Interviewer: The target is a GpU family protein from Plesiomonas shigelloides: MAQYVFGDFLFSERDDSPLYSLSRSADGGWIEVELLNRLPMQQQTGRKLDQITLRGLWFGSKGQQSYDKLLAIREEGKPRTLVRSDGTNLGRFTLVSIDFQGDRMVHNGICMVQEIALTLKEFSDPNIKKQERNNASHQNASG

The starting design is a 68-residue minibinder: SFEELMREFAEEFKEEFEALSERKQRLLKFNMRRARRFLKEEGFDENSKEFKNLMREFFRYFLRAFSR

Modelled complex:
Amino acid sequence: MAQYVFGDFLFSERDDSPLYSLSRSADGGWIEVELLNRLPMQQQTGRKLDQITLRGLWFGSKGQQSYDKLLAIREEGKPRTLVRSDGTNLGRFTLVSIDFQGDRMVHNGICMVQEIALTLKEFSDPNIKKQERNNASHQNASG
Amino acid sequence: SFEELMREFAEEFKEEFEALSERKQRLLKFNMRRARRFLKEEGFDENSKEFKNLMREFFRYFLRAFSR
Repeated sequence: MAQYVFGDFLFSERDDSPLYSLSRSADGGWIEVELLNRLPMQQQTGRKLDQITLRGLWFGSKGQQSYDKLLAIREEGKPRTLVRSDGTNLGRFTLVSIDFQGDRMVHNGICMVQEIALTLKEFSDPNIKKQERNNASHQNASG
Repeated sequence: SFEELMREFAEEFKEEFEALSERKQRLLKFNMRRARRFLKEEGFDENSKEFKNLMREFFRYFLRAFSR
């Protein structure tokens, strides 16, 4: 069973693409407003888009194939839904960058281990306003 | 057995292994099971010295990777 699904891409032990780390950076979007002769006050300008970092150790040619698929996803540039194995929808994200290191353990010309770090950025549909967030688009984004 | 091999490597690299948190030790063991399966699928003889040497190299690799 997959640990996470990113659109149609599976992160799983079975496909030799398991993750060992997921971190999520969430920022409420506060700024400090300078005041004359007083401590600054905070003003919220709107929350920032979340960033998720995914890390995996992938083996051999199957790991390389998974990396090649991720390169294609990044080139496509379209947002995809990230879903955890328990069915939790983490939101829609764009694959912003891939960090790949494949030369640290080589045997007979075969890269045994590949270290992968993916950066995902939350995608906000520009056609959805806050007063319209309860429509069908919101429900589809949760699935 | 895999458990005997893991005990042997944990003793061989005792200082580095014990420096890992319990979570990271479990993560290392998980990846060692993956490495064992990977080597078997690649056709390495589980009873060979080469297999054991590769498993040792994986163990060392994961120690470095998870110590950061």

How does it sit on the target?

Designer: Every structure and outcome here is a computed prediction, untested by experiment. The binder leans mainly on helices 3 and 4. Its Arg34, Ala35, Phe38, Phe58 and Phe62 gather around target Phe59. To one side, its Arg23, Leu27 and Phe66 meet target Tyr20; elsewhere, its Tyr61 hydrogen-bonds to target Glu115.

Interviewer: True or false: changing the binder's arginine 34 and alanine 35 to phenylalanine would improve on the start.

Designer: False; it is predicted to do far worse. Arg34 lies against target Pro18 and Phe59 and hydrogen-bonds to the backbone of target Leu57, while Ala35 also touches that Phe59. The variant has no reliable placement. Losing the bond and crowding in two rings could both contribute.

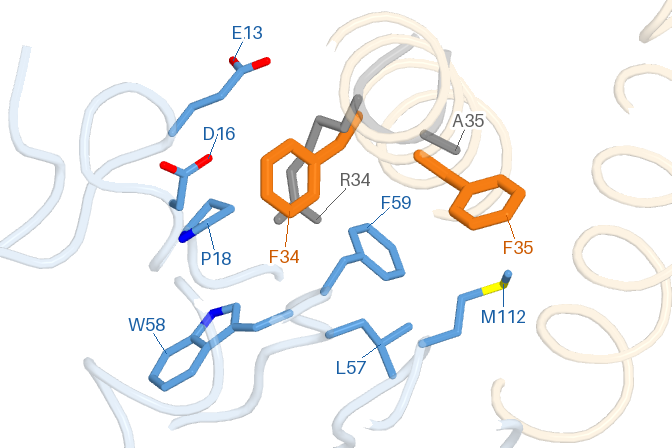
Arginine 34 and alanine 35 to phenylalanine, with old side chains gray, new ones orange, and target residues, including Pro18, Leu57 and Phe59, blue. In every panel, a dashed line is a polar contact in that particular model; some don't hold up in repeat predictions, and the text doesn't count them.

Interviewer: Rank phenylalanine 38 to isoleucine plus tyrosine 61 to phenylalanine against the running best.

Designer: The running best, still the start, is predicted to bind far more strongly. Phe38 covers target Phe59, Gly60 and Met112, and Tyr61 rests on target Leu57, Arg104 and Val113. The variant's position is uncertain, but isoleucine offers no flat face, and phenylalanine lacks the hydroxyl that bonds to target Glu115.

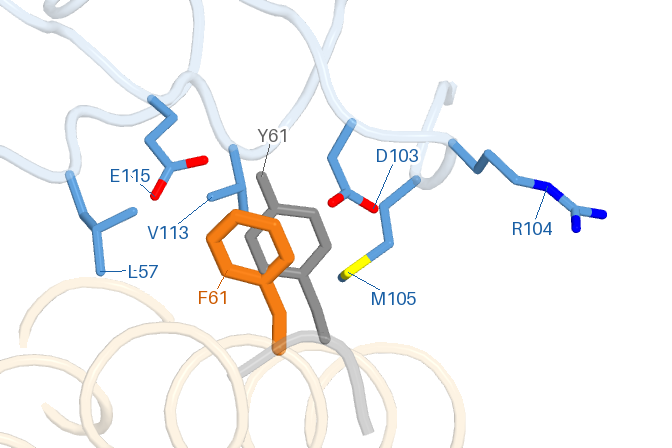
Tyrosine 61 to phenylalanine, with target Leu57, Val113 and Glu115.

Interviewer: Evaluate phenylalanine 38 to isoleucine with tyrosine 61 to histidine: better, worse or equivalent?

Designer: A far worse binder in the prediction, again without a dependable pose. Histidine can hydrogen-bond but may be too short to reach target Glu115. The shared isoleucine could also explain both results.

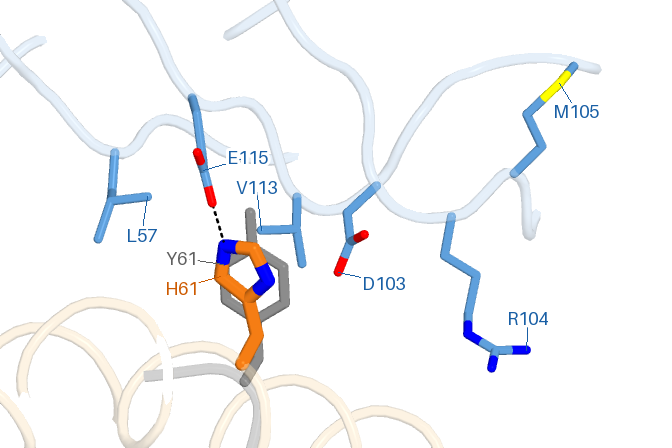
Tyrosine 61 to histidine, with target Leu57, Arg104 and Glu115.

Interviewer: Would phenylalanine 38 to tryptophan with glutamate 57 to alanine be expected to raise or lower binding?

Designer: Lower it, most likely. Trp38 keeps target Phe59, Gly60 and Met112, and the binder's Ala57 still touches target Met105. With the same partners retained, the contacts don't explain the drop.

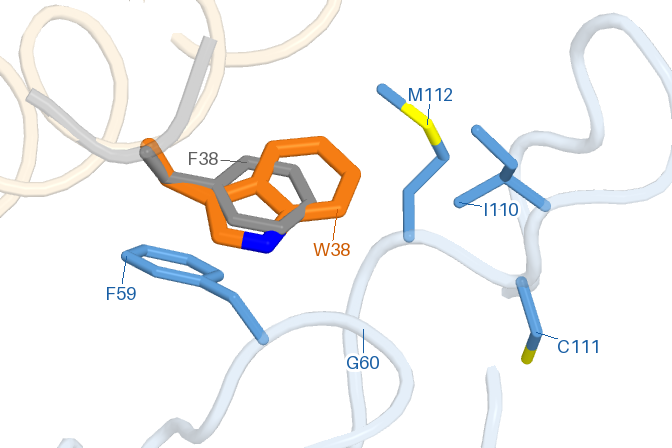
Phenylalanine 38 to tryptophan, with target Phe59, Gly60 and Met112.

Interviewer: How would binding shift with arginine 34 to leucine and phenylalanine 38 to isoleucine?

Designer: It is predicted to weaken sharply, and no clear arrangement emerges. Both replacements are hydrophobic, but leucine's side chain cannot bond to the backbone of target Leu57, and isoleucine may cover target Phe59 less well than a ring.

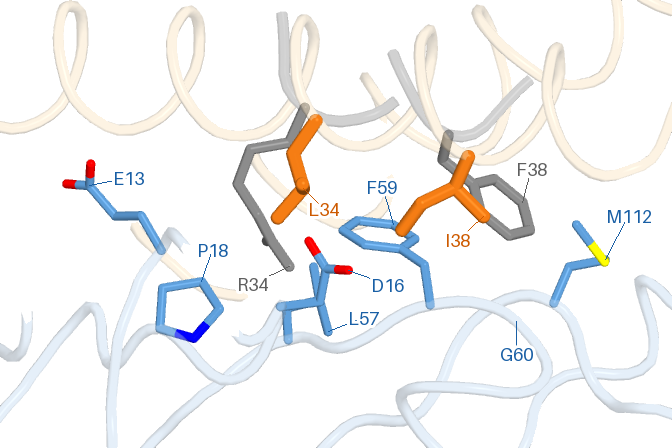
Arginine 34 to leucine and phenylalanine 38 to isoleucine, with target Leu57, Phe59 and Met112.

Interviewer: True or false: arginine 34 to glutamine with phenylalanine 58 to histidine would outperform the running best.

Designer: False; it is expected to fall far short. Phe58 nestles among target Phe59, Met105, Met112 and Val113, a greasy patch that probably suits polar histidine poorly. Glutamine also has less reach than arginine. The variant cannot be placed with confidence.

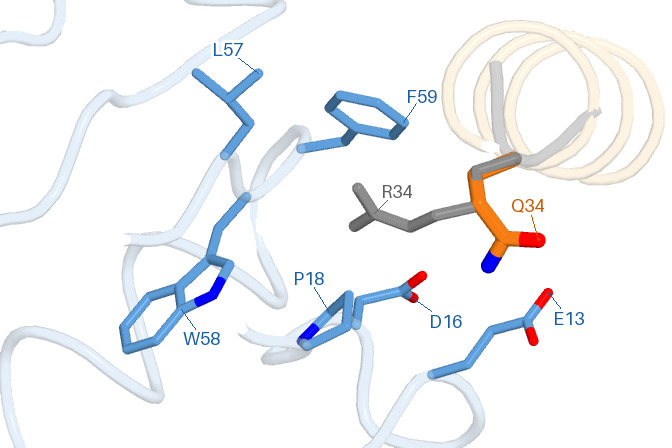
Arginine 34 to glutamine, laid onto the earlier design's pose, with target Pro18, Leu57 and Phe59.

Interviewer: Which binds more strongly, the running best or arginine 23 to lysine with leucine 27 to glycine?

Designer: The running best, as modelled. Arg23 bonds to the backbone of target Tyr20, and Leu27 lies against that residue. Neither replacement keeps a lasting contact, so this edge probably loosens. Glycine may also destabilize helix 3.

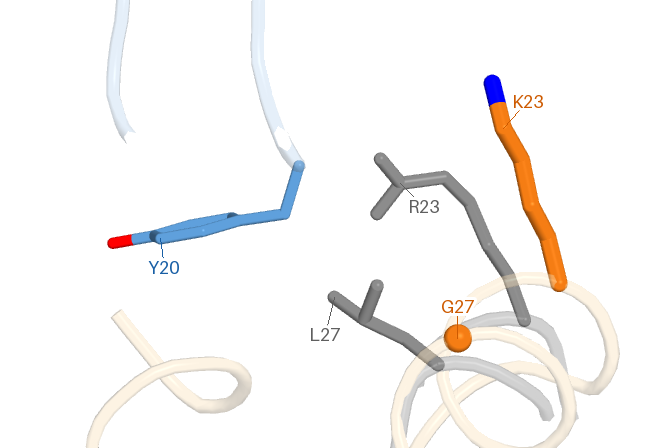
Arginine 23 to lysine and leucine 27 to glycine, with target Tyr20.

Interviewer: Evaluate phenylalanine 9 to leucine with leucine 28 to valine.

Designer: A better binder by prediction, so both edits enter the running best. Position 9 in helix 1 and position 28 in helix 3 have no persistent target contact before or after. The smaller side chains might help the helices settle together, but the interface contacts offer no explanation.

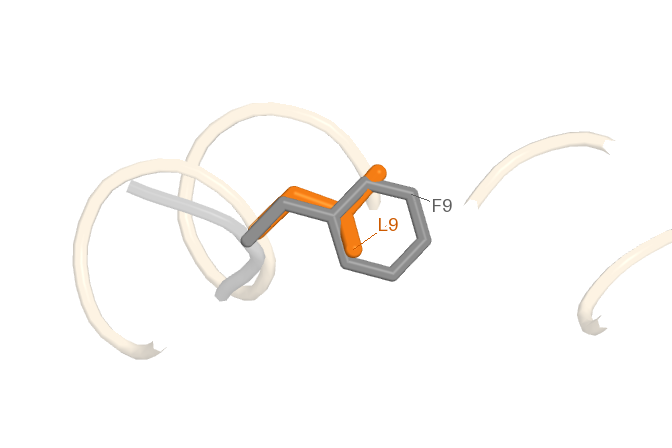
Phenylalanine 9 to leucine, with no target residue near enough to draw.

Interviewer: Would glutamate 50 to arginine with glutamate 57 to arginine raise or lower binding?

Designer: Neither; predicted binding is about the same, and the running best stays. In helix 4, Arg50 gives up glutamate's hydrogen bond to target His107, while Arg57 keeps the contact with target Met105. That bond may be dispensable, or the edits may offset each other.

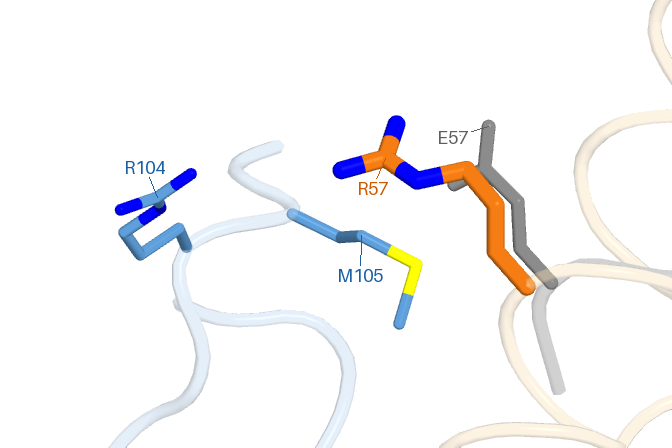
Glutamate 57 to arginine, with target Arg104 and Met105.

Interviewer: How would binding shift with arginine 37 to phenylalanine and phenylalanine 38 to leucine?

Designer: It is expected to weaken greatly. In the running best, Arg37 only grazes target Glu13, and Phe37 finds no regular partner. Leu38 keeps target Phe59 but loses Gly60 and Met112, and binder Phe58 also comes off that Phe59, suggesting a disturbed central cluster.

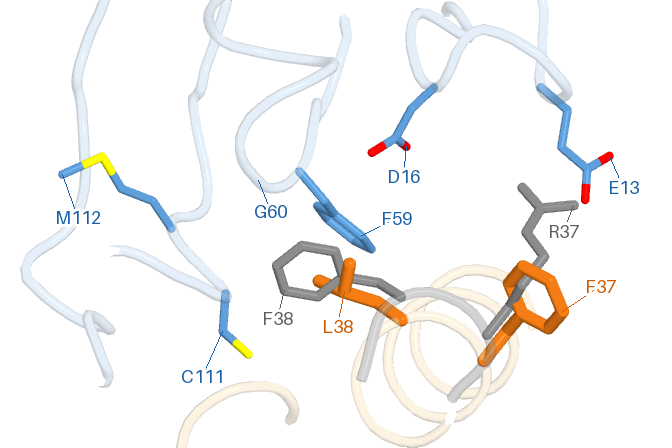
Arginine 37 to phenylalanine and phenylalanine 38 to leucine, with target Glu13, Phe59 and Met112.

Interviewer: True or false: arginine 23 to valine with phenylalanine 58 to tryptophan would beat the running best.

Designer: False; the computed result is far worse. Val23 loses the backbone bond to target Tyr20. Trp58 keeps phenylalanine's partners, but binder Glu57 leaves target Met105, perhaps displaced by the larger ring. Either edit could be responsible.

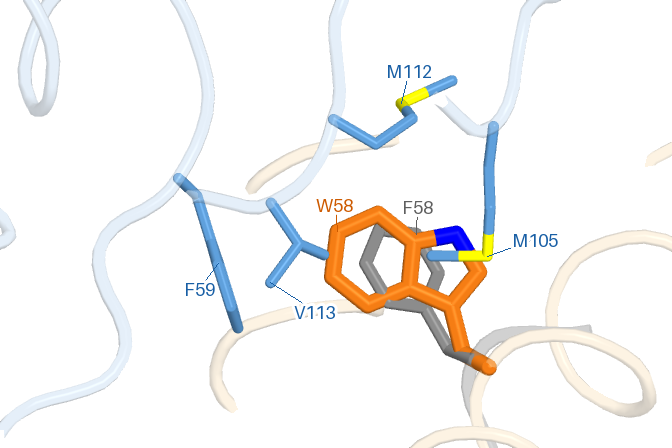
Phenylalanine 58 to tryptophan, with target Phe59, Met105, Met112 and Val113.

Interviewer: Rank arginine 34 to tryptophan plus glutamate 50 to aspartate against the running best.

Designer: The running best is predicted to be far stronger, and the variant has no trustworthy pose. Rigid tryptophan may not follow arginine's path to the backbone of target Leu57, and aspartate may fall short of target His107.

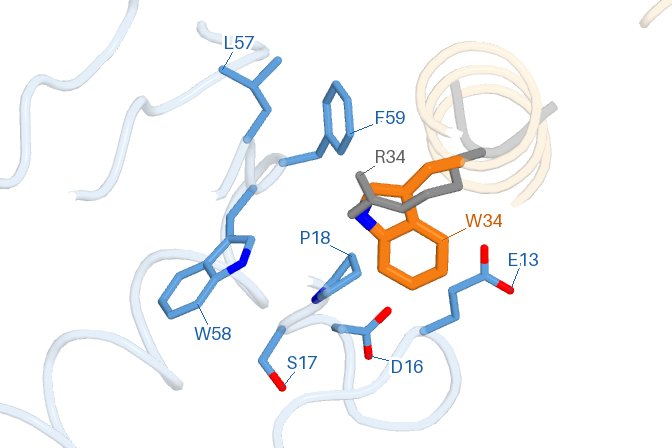
Arginine 34 to tryptophan, with target Pro18, Leu57 and Phe59.

Interviewer: Phenylalanine 30 to glutamine with phenylalanine 38 to leucine: better, worse or equivalent?

Designer: Far worse, as predicted binding goes. Phe30 rests on target Glu13 and Pro18, whereas Gln30 only brushes that Glu13. Leu38 holds just target Met112, and binder Phe58 loses target Phe59. That loss appears in both Leu38 variants, hinting that the ring at 38 supports its neighbor's packing.

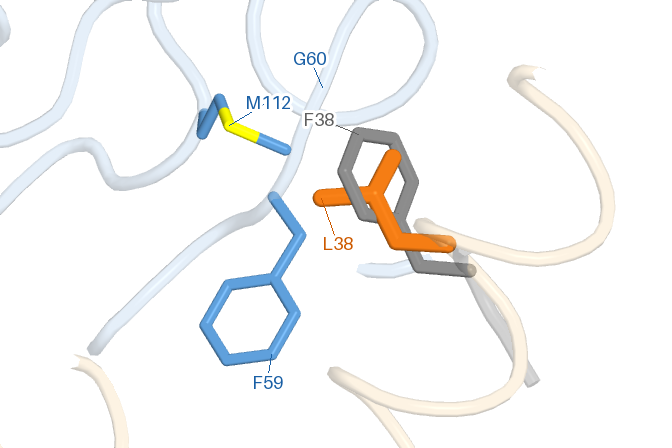
Phenylalanine 38 to leucine, with target Phe59, Gly60 and Met112.

Interviewer: Would phenylalanine 30 to tryptophan with arginine 34 to glutamine raise or lower expected binding?

Designer: Lower it, and by a lot. Trp30 adds a bond to the backbone of target Glu13 and reaches target Asp16, while binder Arg26 and Leu27 gain contacts on that loop. But Gln34 keeps only target Phe59, binder Phe38 loses target Gly60, and binder Glu57 loses target Met105. Gains at the rim apparently cannot repay these losses.

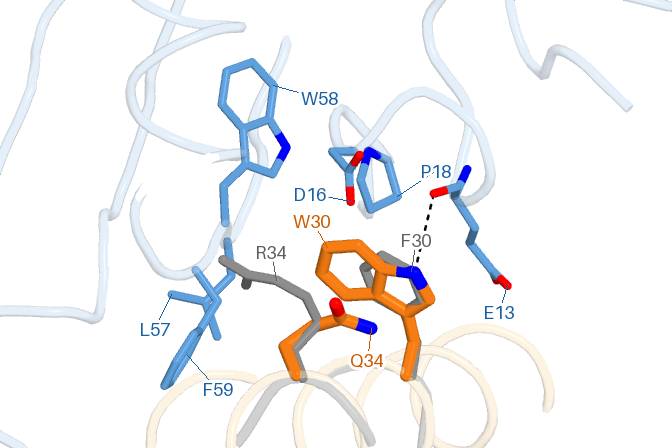
Phenylalanine 30 to tryptophan and arginine 34 to glutamine, the old binder laid onto the new pose, with target Glu13, Pro18 and Phe59.

Interviewer: How would binding shift with asparagine 31 to tyrosine and phenylalanine 66 to serine?

Designer: It is predicted to weaken greatly. Asn31 only skims target Leu57 and Phe59; Tyr31 presses against both and target Tyr20, and bonds to that leucine's backbone. Ser66, however, abandons target Tyr20 and Leu57, and binder Arg68 comes near the like-charged target Arg104. Lost hydrophobic cover and repulsion may outweigh the new contacts.

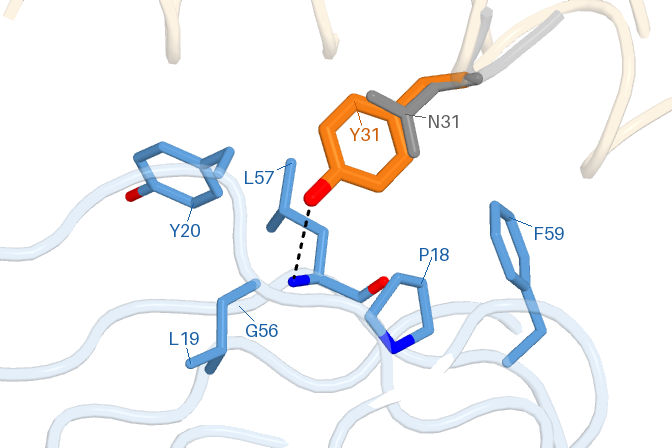
Asparagine 31 to tyrosine, with target Tyr20, Leu57 and Phe59.

Interviewer: True or false: arginine 34 to tryptophan with leucine 54 to serine would outperform the running best.

Designer: False; it is modelled as far worse, with no convincing placement. Arginine's bond to the target backbone is again at stake, and small, polar serine probably cannot replace Leu54 against target His107.

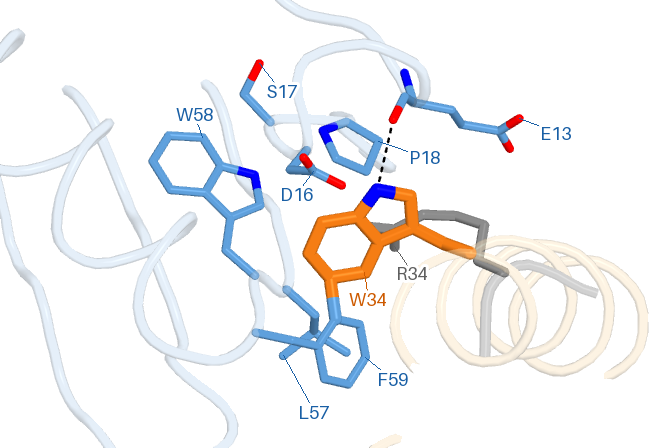
Arginine 34 to tryptophan, with target Asp16, Pro18 and Phe59.

Interviewer: Rank glutamate 57 to arginine plus alanine 65 to valine against the running best.

Designer: The variant appears stronger in the prediction, and both edits are carried forward. Arg57 maintains the contact with target Met105. Further along helix 4, Ala65 scarcely reaches target Glu115, whereas Val65 sits against it and target Leu57. Filling that gap plausibly helps, although valine is never tried alone.

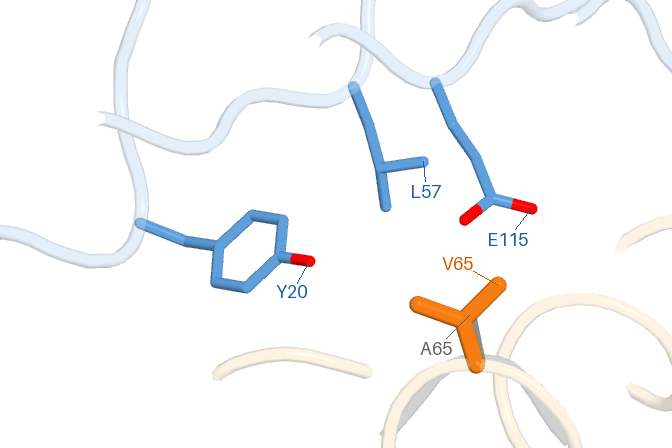
Alanine 65 to valine, with target Tyr20, Leu57 and Glu115.

Interviewer: Evaluate asparagine 31 to lysine with leucine 54 to glutamate.

Designer: A far worse binder, by prediction. In the running best, Asn31 lightly touches target Leu57 and Phe59, and Leu54 now rests on target Met112. The variant's pose is unresolved, but charges beside these hydrophobic residues are probably costly because they must shed water.

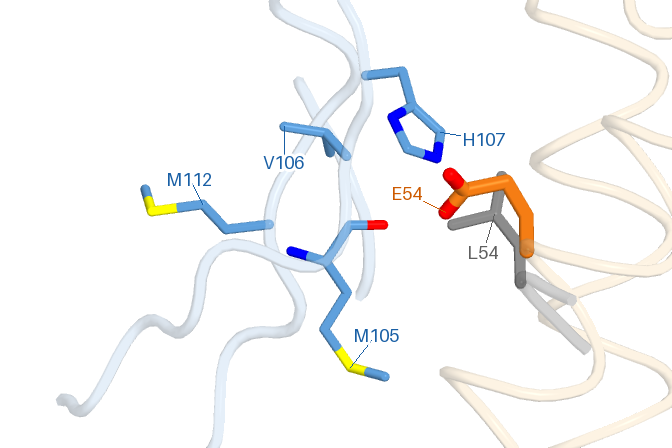
Leucine 54 to glutamate, with target Met105, His107 and Met112.

Interviewer: Which design is best overall?

Designer: The one combining phenylalanine 9 to leucine, leucine 28 to valine, glutamate 57 to arginine and alanine 65 to valine: SFEELMRELAEEFKEEFEALSERKQRLVKFNMRRARRFLKEEGFDENSKEFKNLMRRFFRYFLRVFSR

It is predicted to be far better than the start, with a confidently modelled interface. Its unedited Arg64 and Arg68 now form salt bridges with target Asp103 and Glu115, respectively.

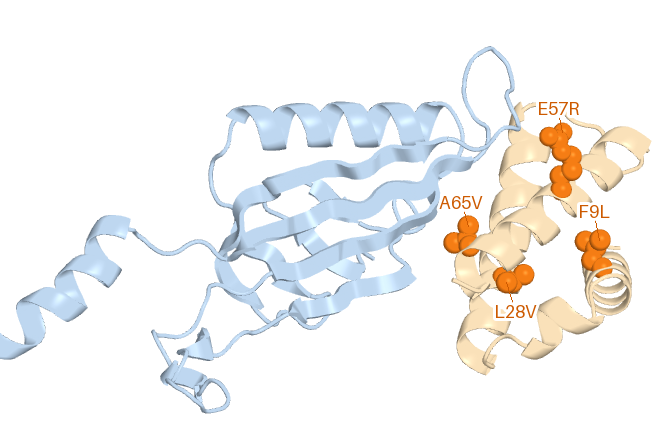
The final complex, with the target pale blue, the binder pale orange and side chains that differ from the start as orange spheres.

Interviewer: What does this target want from a binder?

Designer: The predictions favor phenylalanines at binder positions 38, 58, 62 and 66, covering the target's Phe59, Met112, Leu57 and Tyr20. They favor arginines at 23 and 34 to reach the target backbone, and tyrosine at 61 for target Glu115. Around these, the best design has modest hydrophobic side chains at 27, 54 and 65, and smaller ones than the start at 9 and 28.

Because the edits come in pairs, single-position preferences remain inferences. Still, every variant replacing binder Arg34 or Phe38 fares worse. The predictions also argue against putting charges beside the hydrophobic patch, releasing target Tyr20, or trading central contacts for extra ones at the rim.